# Side-chain swaps in a minibinder against a bacterial GIY-YIG protein

The starting design is an 87-residue helical minibinder that lays its fifth helix across the strands and helices of its target, a bacterial GIY-YIG domain-containing protein. All structures and binding effects here are predictions, with no binder made or assayed.

Target sequence: MQNSWFYILKCSDDSFYCGCTSNLENRINEHKLGKFKGYTSARLPVKLVYSQEFSDIIDAISAERQIKKWSRKKKEALINGDFDLLHELAKCKNETASDNK

Starting design: MPRVVKDRSGEEHDAEEILELIRRVHREGGEEPRRKLRELKRRLGPAFRIFLRQLASSSSPEAREVIRIIHSARSFELRELLLAIFL

The two are predicted to dock like this:
């Protein structure tokens, strides 16, 4: 069985980066070492703040695509495990203009 | 919360039995209830995600208990359901 992961990193500028991978531990280590030129290598250090394993890579890709568009408040609620708040925020249909990755 | 959920073949599953299976996976953690939950998820397909969202919006004590189980779950089969509630 080949598992997949959705994950969120908190970067040095307090922004969030969302990604997915088939090997979470390896991918996070590569980010921490700055092996990918781009968003996270320019904002080191980074910290893994959320992860979710899926049995189907399609589900991990879907989660990444949808959650990266979430407001910062929704991402924080997910990260903090504040599911009561996350349920309330989902009812409001994302009317607040706020975004960073 | 619905009383039945139809699978891909049109077969109806009692919502109470689905909730009890989730409780069994959480409580017992053995391979048999985990295997049954994986099979049920596959058979229900999109209907399972819809059911979970309906469950999350229900005020019944039964629904709230199961949603708390999913929120705090450590087993792969239950944690996999977590984001379906919000997506």
């Amino acid at each position: 069985m080949q598992n997949s992961w959705f994950y969120i990193l908190k970067c040095s500028d307090d922004s969030f980066y969302c990604g997915c991978t088939s090997n979470l531990e390896n991918r996070i280590n590569e980010h921490k070492l700055g092996k990918f030129k781009g968003y996270t290598s320019a904002r080191l250090p980074v910290k893994l703040v959320y992860s979710q394993e899926f049995s189907d890579i399609i589900d991990a890709i879907s989660a990444e695509r949808q959650i990266k568009k979430w407001s910062r408040k929704k991402k924080e609620a997910l990260i903090n495990g504040d599911f009561d708040l996350l349920h309330e925020l989902a009812k409001c249909k994302n009317e607040t203009a706020s975004d960073n990755k | 919360m619905p009383r039945v959920v139809k699978d891909r073949s049109g077969e109806e599953h009692d919502a109470e039995e689905i909730l009890e299976l989730i409780r069994r996976v959480h409580r017992e953690g053995g391979e048999e209830p985990r295997r049954k939950l994986r099979e049920l998820k596959r058979r229900l397909g999109p209907a399972f995600r819809i059911f979970l969202r309906q469950l999350a919006s229900s005020s019944s004590p039964e629904a709230r208990e199961v949603i708390r189980i999913i929120h705090s779950a450590r087993s792969f089969e239950l944690r996999e359901l977590l984001l379906a509630i919000f997506l």

Binder F76, R79 and E80 follow the target's S51 to S55 stretch, while binder L82, L83, F86 and L87 cover a largely hydrophobic surface that includes target I67, W70 and F83. From other helices, binder K41 reaches target D59 and binder H71 meets target F83 and H87. Each mutant is built from and compared with the current lead, initially this design.

## 1. H71R/L87I

Binder H71, in helix 4, touches target F83 and hydrogen-bonds to H87; the binder's terminal L87 contacts target A63, Q66, I67 and W70. Predicted binding is stronger, and the mutant becomes the current lead.

R71 keeps target F83 and trades the hydrogen bond for a salt bridge with D84. I87 gives up target W70, and binder R79 loses its backbone hydrogen bond to target Q52. The new charge pair may drive the gain, but neither swap is tested alone.

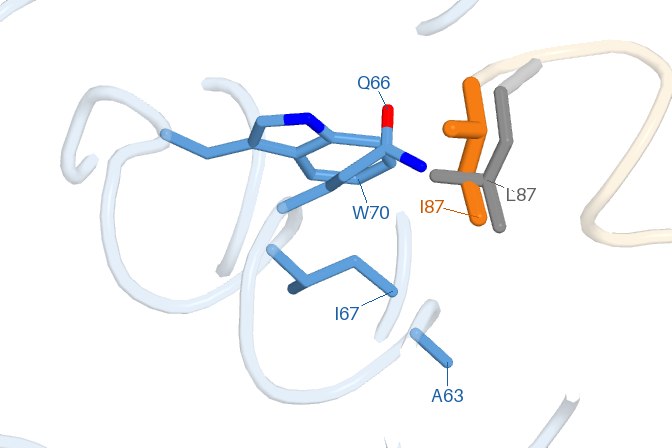
L87I beside target A63, Q66, I67 and W70, with the old side chain gray, the new one orange and target residues blue. Only one of the repeated predictions is pictured each time, with dashes for its possible hydrogen bonds; the discussion ignores those that don't recur across predictions.

## 2. F76S

Binder F76, in helix 5, lies across target E53, F54 and S55. The calculation disfavors serine. It hydrogen-bonds to the target's E53 backbone, and binder E80 gains contact with target F54, but these apparently cannot replace the ring's broad coverage.

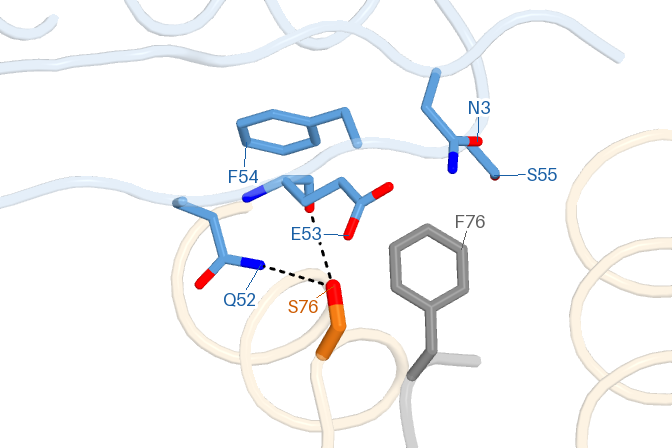
F76S beside target Q52, E53, F54 and S55.

## 3. R79G

In the current lead, helix 5 residue R79 only grazes target Q52. The swap is predicted to stabilize the complex and is carried forward.

Glycine makes little contact itself, but binder R38 now meets target S55, binder E80 meets target F54, and the binder's F76 backbone hydrogen-bonds to target Q52. Binder F86 loses target F83. Removing a long, underused side chain may let the helix settle closer to the strand.

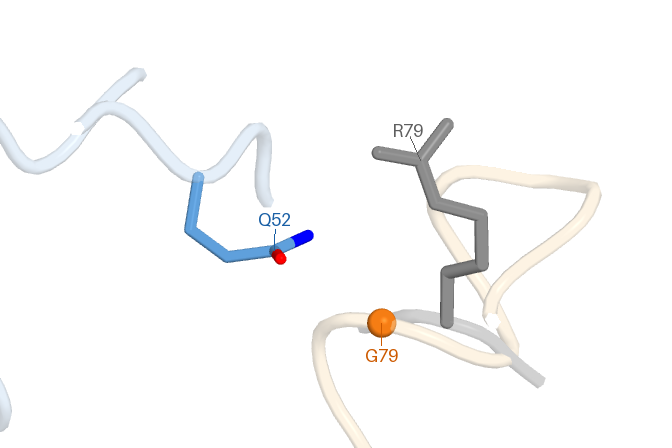
R79G beside target Q52.

## 4. F76N

Binder F76 now combines its backbone bond to target Q52 with ring contacts along E53 to S55. With asparagine, predicted binding is weaker. The backbone bond survives and the amide hydrogen-bonds to target E53, but contact with F54 and S55 disappears, which probably outweighs the added bond.

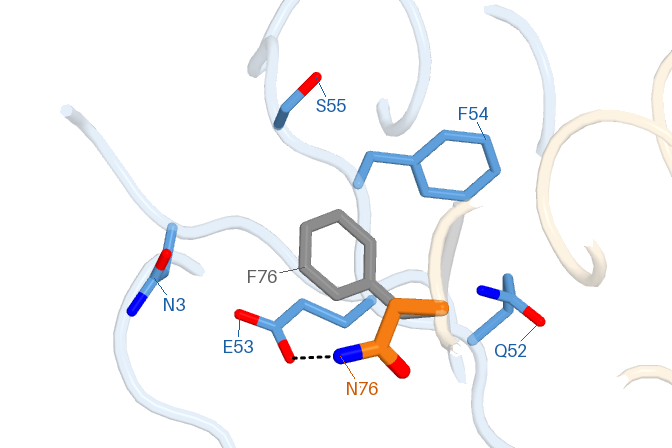
F76N beside target Q52, E53, F54 and S55.

## 5. R38S

Binder R38 extends from helix 2 to rest against target S55. The predicted effect is strongly negative. Serine scarcely reaches that residue, suggesting that a long side chain is needed to span the gap.

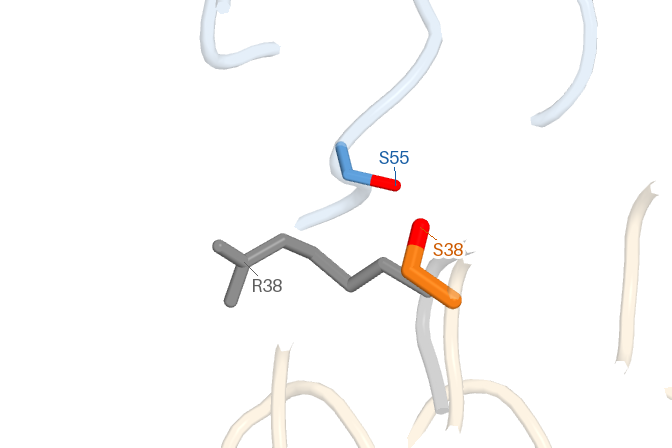
R38S beside target S55.

## 6. K41A

Also in helix 2, binder K41 forms a salt bridge with target D59. Alanine is heavily disfavored by the calculation, which finds no reliable placement for the binder. Losing the positive charge is a plausible cause, especially with the binder's acidic E80 close to target D59.

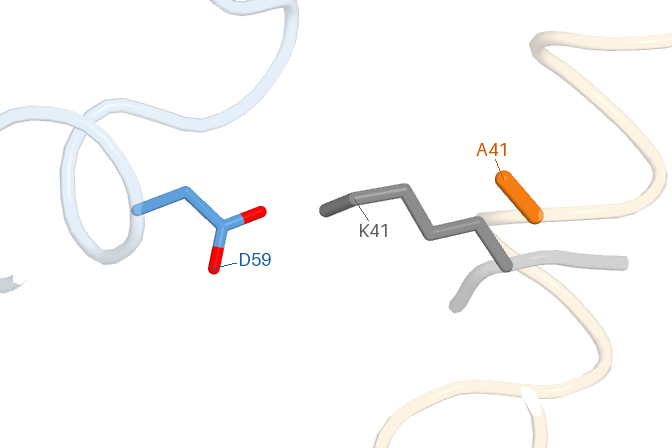
K41A with target D59.

## 7. F86W

Binder F86, at the end of helix 5, nestles among target W70, L86 and H87. Predicted binding is much weaker. Yet tryptophan keeps those partners, adds target F83 and hydrogen-bonds to the target's L86 backbone. The contacts do not explain the result, though the larger ring may fit with strain.

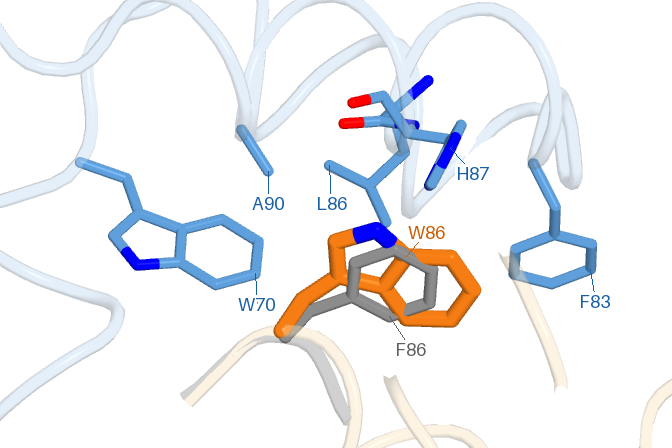
F86W among target W70, F83, L86 and H87.

## 8. F76S

This swap returns in a lead carrying G79, where binder F76 covers target E53 to S55 and bonds through its backbone to Q52. It is predicted to destabilize the complex greatly. Serine retains target Q52 and E53 but loses F54 and S55, again pointing to the value of the ring's breadth.

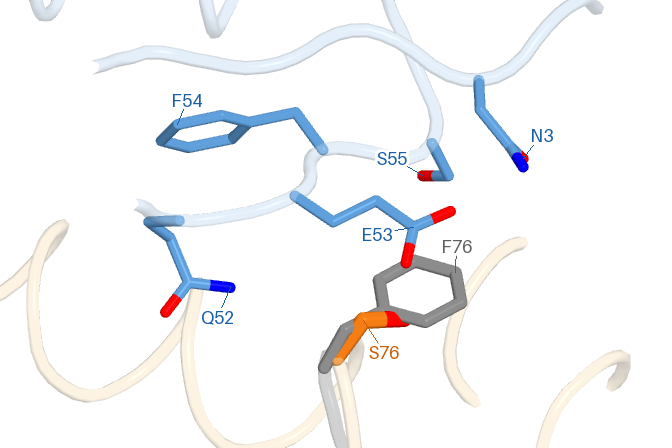
F76S beside target Q52, E53, F54 and S55.

## 9. F86R

The ring of binder F86 sits against target W70, L86 and H87. Arginine has a large negative predicted effect, and the bound arrangement becomes uncertain. A flexible, charged side chain probably suits this mostly nonpolar pocket poorly.

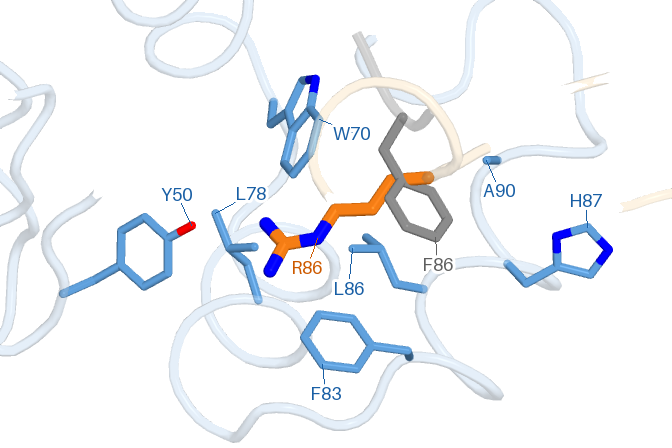
F86R laid onto the current lead's pose, near target W70, F83, L86 and H87.

## 10. G79Q/F86L

Binder G79 lies at the edge of contact with target Q52, while binder F86 meets target W70, L86 and H87. The calculation strongly disfavors the pair and yields no dependable complex. Glutamine may crowd the strand, or leucine may underfill the pocket; their effects cannot be separated.

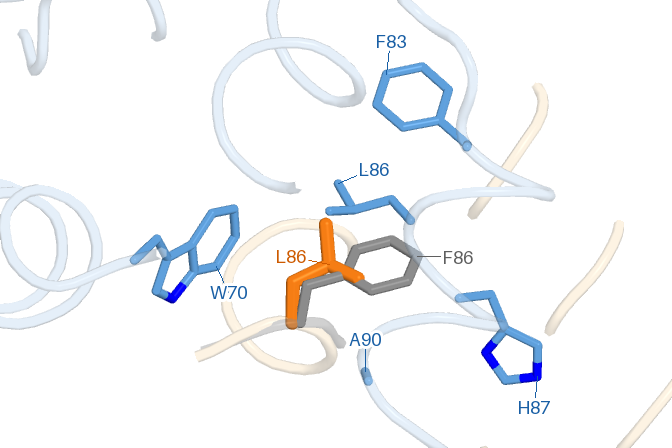
F86L with target W70, F83, L86 and H87.

## 11. I70L

Binder I70, in helix 4, has no consistent contact with the target. The predicted effect is positive, making this mutant the current lead. Leucine has no regular target partner either, but binder F86 regains target F83. The benefit may be indirect, through altered packing within the binder or leucine's greater preference for helices.

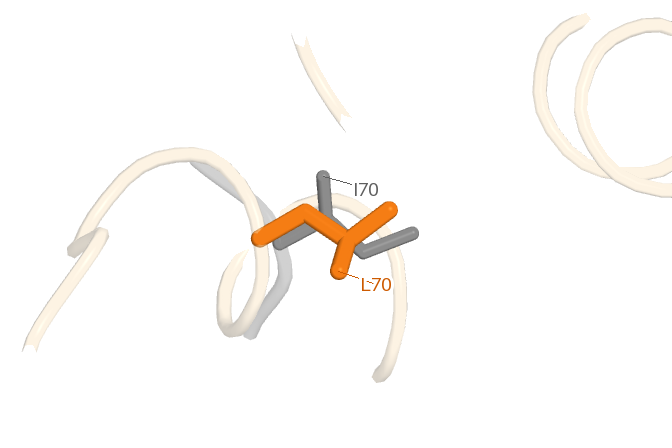
I70L, with no target residue close enough to draw.

## 12. E80M

Binder E80, in helix 5, touches target F54 and hydrogen-bonds to the backbone and side chain of S55, but sits near the like-charged D59. Predicted binding is far weaker with methionine, and no trustworthy binding geometry emerges. The hydrogen bonds are probably worth more than any relief from repulsion.

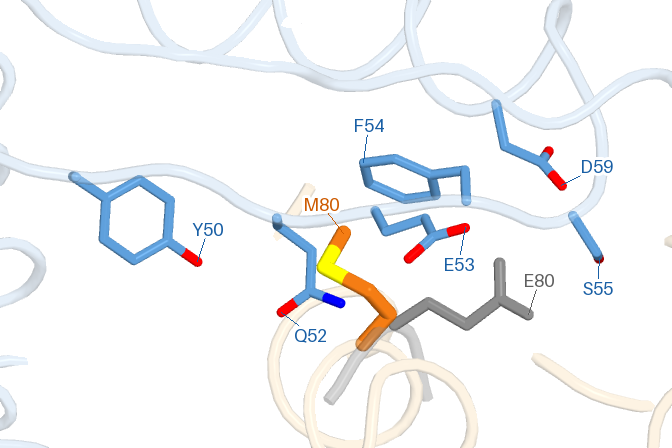
E80M laid onto the current lead's pose, near target F54, S55 and D59.

## 13. F76I

Binder F76 spans target E53 to S55, with its backbone bonded to Q52. Isoleucine is predicted to destabilize the complex severely. It keeps target E53 and F54 but loses S55 and the Q52 bond. Hydrophobicity alone seems insufficient, as a branched side chain cannot reproduce a flat ring.

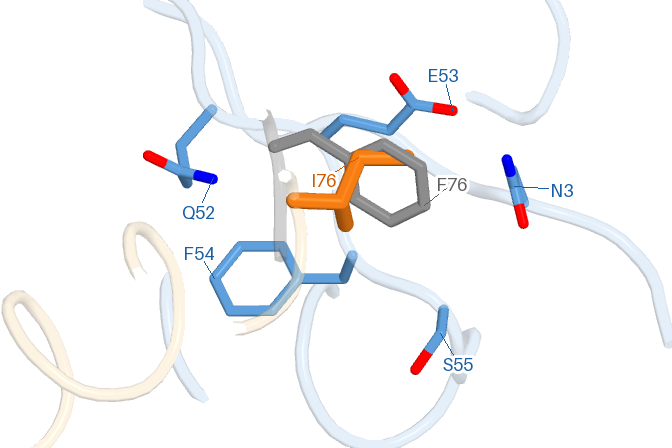
F76I beside target Q52, E53, F54 and S55.

## 14. K41G

Binder K41 pairs with target D59 in the current lead. Predicted binding weakens. Glycine makes no lasting target contact, and binder E80 loses a hydrogen bond to target S55. As with alanine, the missing salt bridge is the likely cause, although the penalty here is smaller.

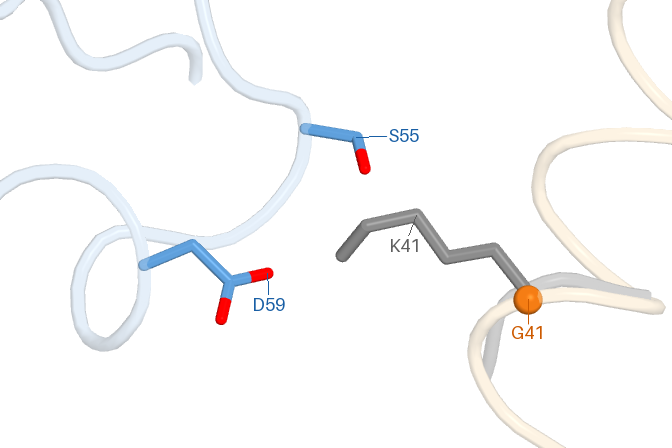
K41G beside target S55 and D59.

## 15. G79H

Binder G79 only brushes target Q52. Histidine is strongly disfavored by the calculation. It gains no real contact, while binder F76 and E80 lose hydrogen bonds to target Q52 and S55 respectively, and binder I87 leaves target I67. Bulk here appears to disturb the seating of the whole helix.

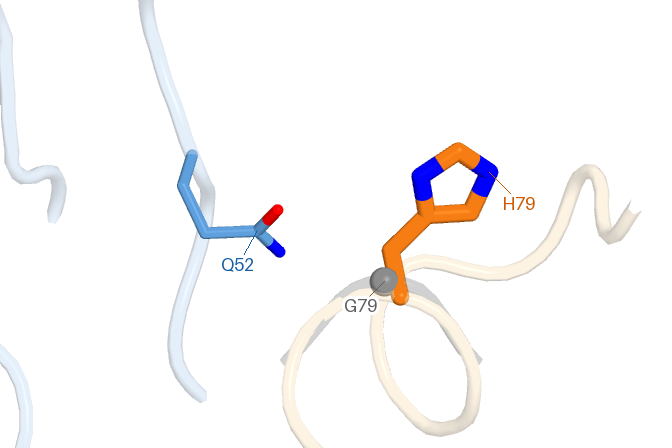
G79H beside target Q52.

## 16. E80T/F86V

Binder E80 engages target F54 and S55, and binder F86 contacts target W70, F83, L86 and H87. The predicted effect is sharply negative, with the binder's position left unresolved. Both replacements are shorter and beta-branched, so lost reach or poorer helix formation could contribute, but neither swap can be singled out.

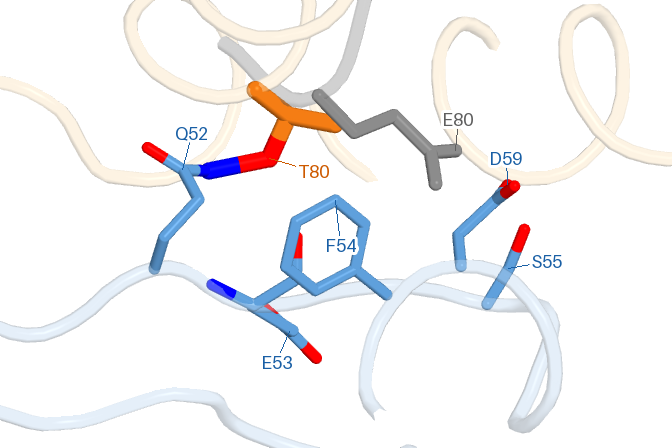
E80T with target F54, S55 and D59.

## 17. R38K

Binder R38 leans on target S55, and lysine preserves its charge. Predicted binding is weaker. K38 touches target M1 as well as S55, but binder E80 loses a hydrogen bond to that serine. Beyond length and charge, arginine's broad guanidinium group may help organize this polar cluster.

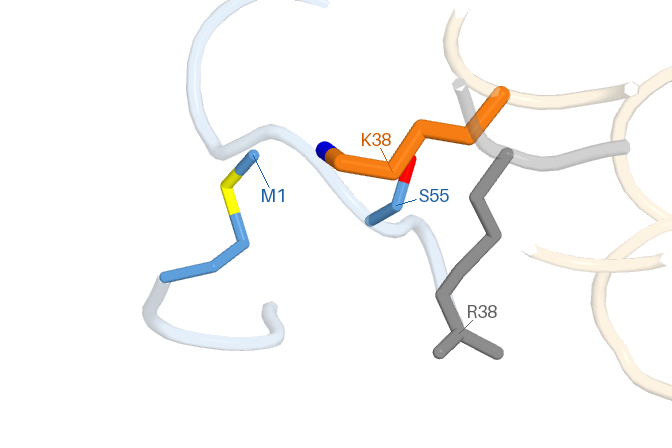
R38K beside target M1 and S55.

## The final design and what the target wants

The best design is mutant 11, which carries I70L/H71R/R79G/L87I. Its predicted binding is much stronger than that of the start, and its interface is modelled with confidence.

Final sequence: MPRVVKDRSGEEHDAEEILELIRRVHREGGEEPRRKLRELKRRLGPAFRIFLRQLASSSSPEAREVIRILRSARSFELGELLLAIFI

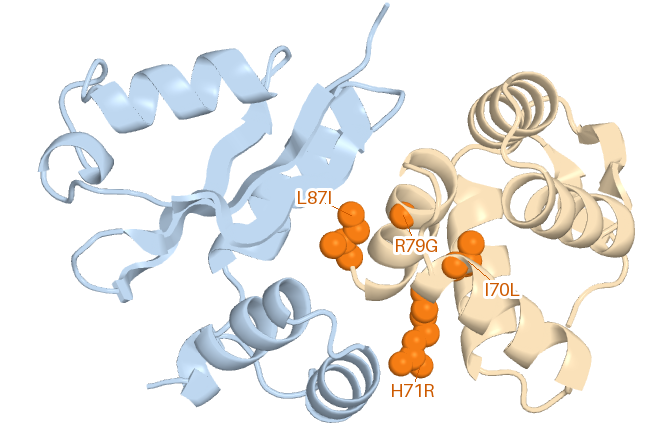
The final complex, with the target pale blue, the binder pale orange and side chains that differ from the start as orange spheres.

The predictions favor a binder helix anchored by two phenylalanines: F76 across target E53 to S55, and F86 among target W70, F83, L86 and H87. Binder L82 and L83, never varied, fill out the hydrophobic face, with L83 reaching target F54, I67 and L78.

Around that face, the calculation prefers binder E80 hydrogen-bonded to target S55, arginine at binder position 38 beside the same serine, and binder K41 paired with target D59. Binder R71, paired with target D84, and binder I87, against target A63 and I67, are favored together. Glycine at binder position 79 and leucine at 70 seem to help by letting other residues fit.

The predictions argue against bulk at binder position 79, replacing either phenylalanine, shortening R38 or K41, or giving up the hydrogen bonds of E80, even when a swap adds contacts or removes an apparent charge clash.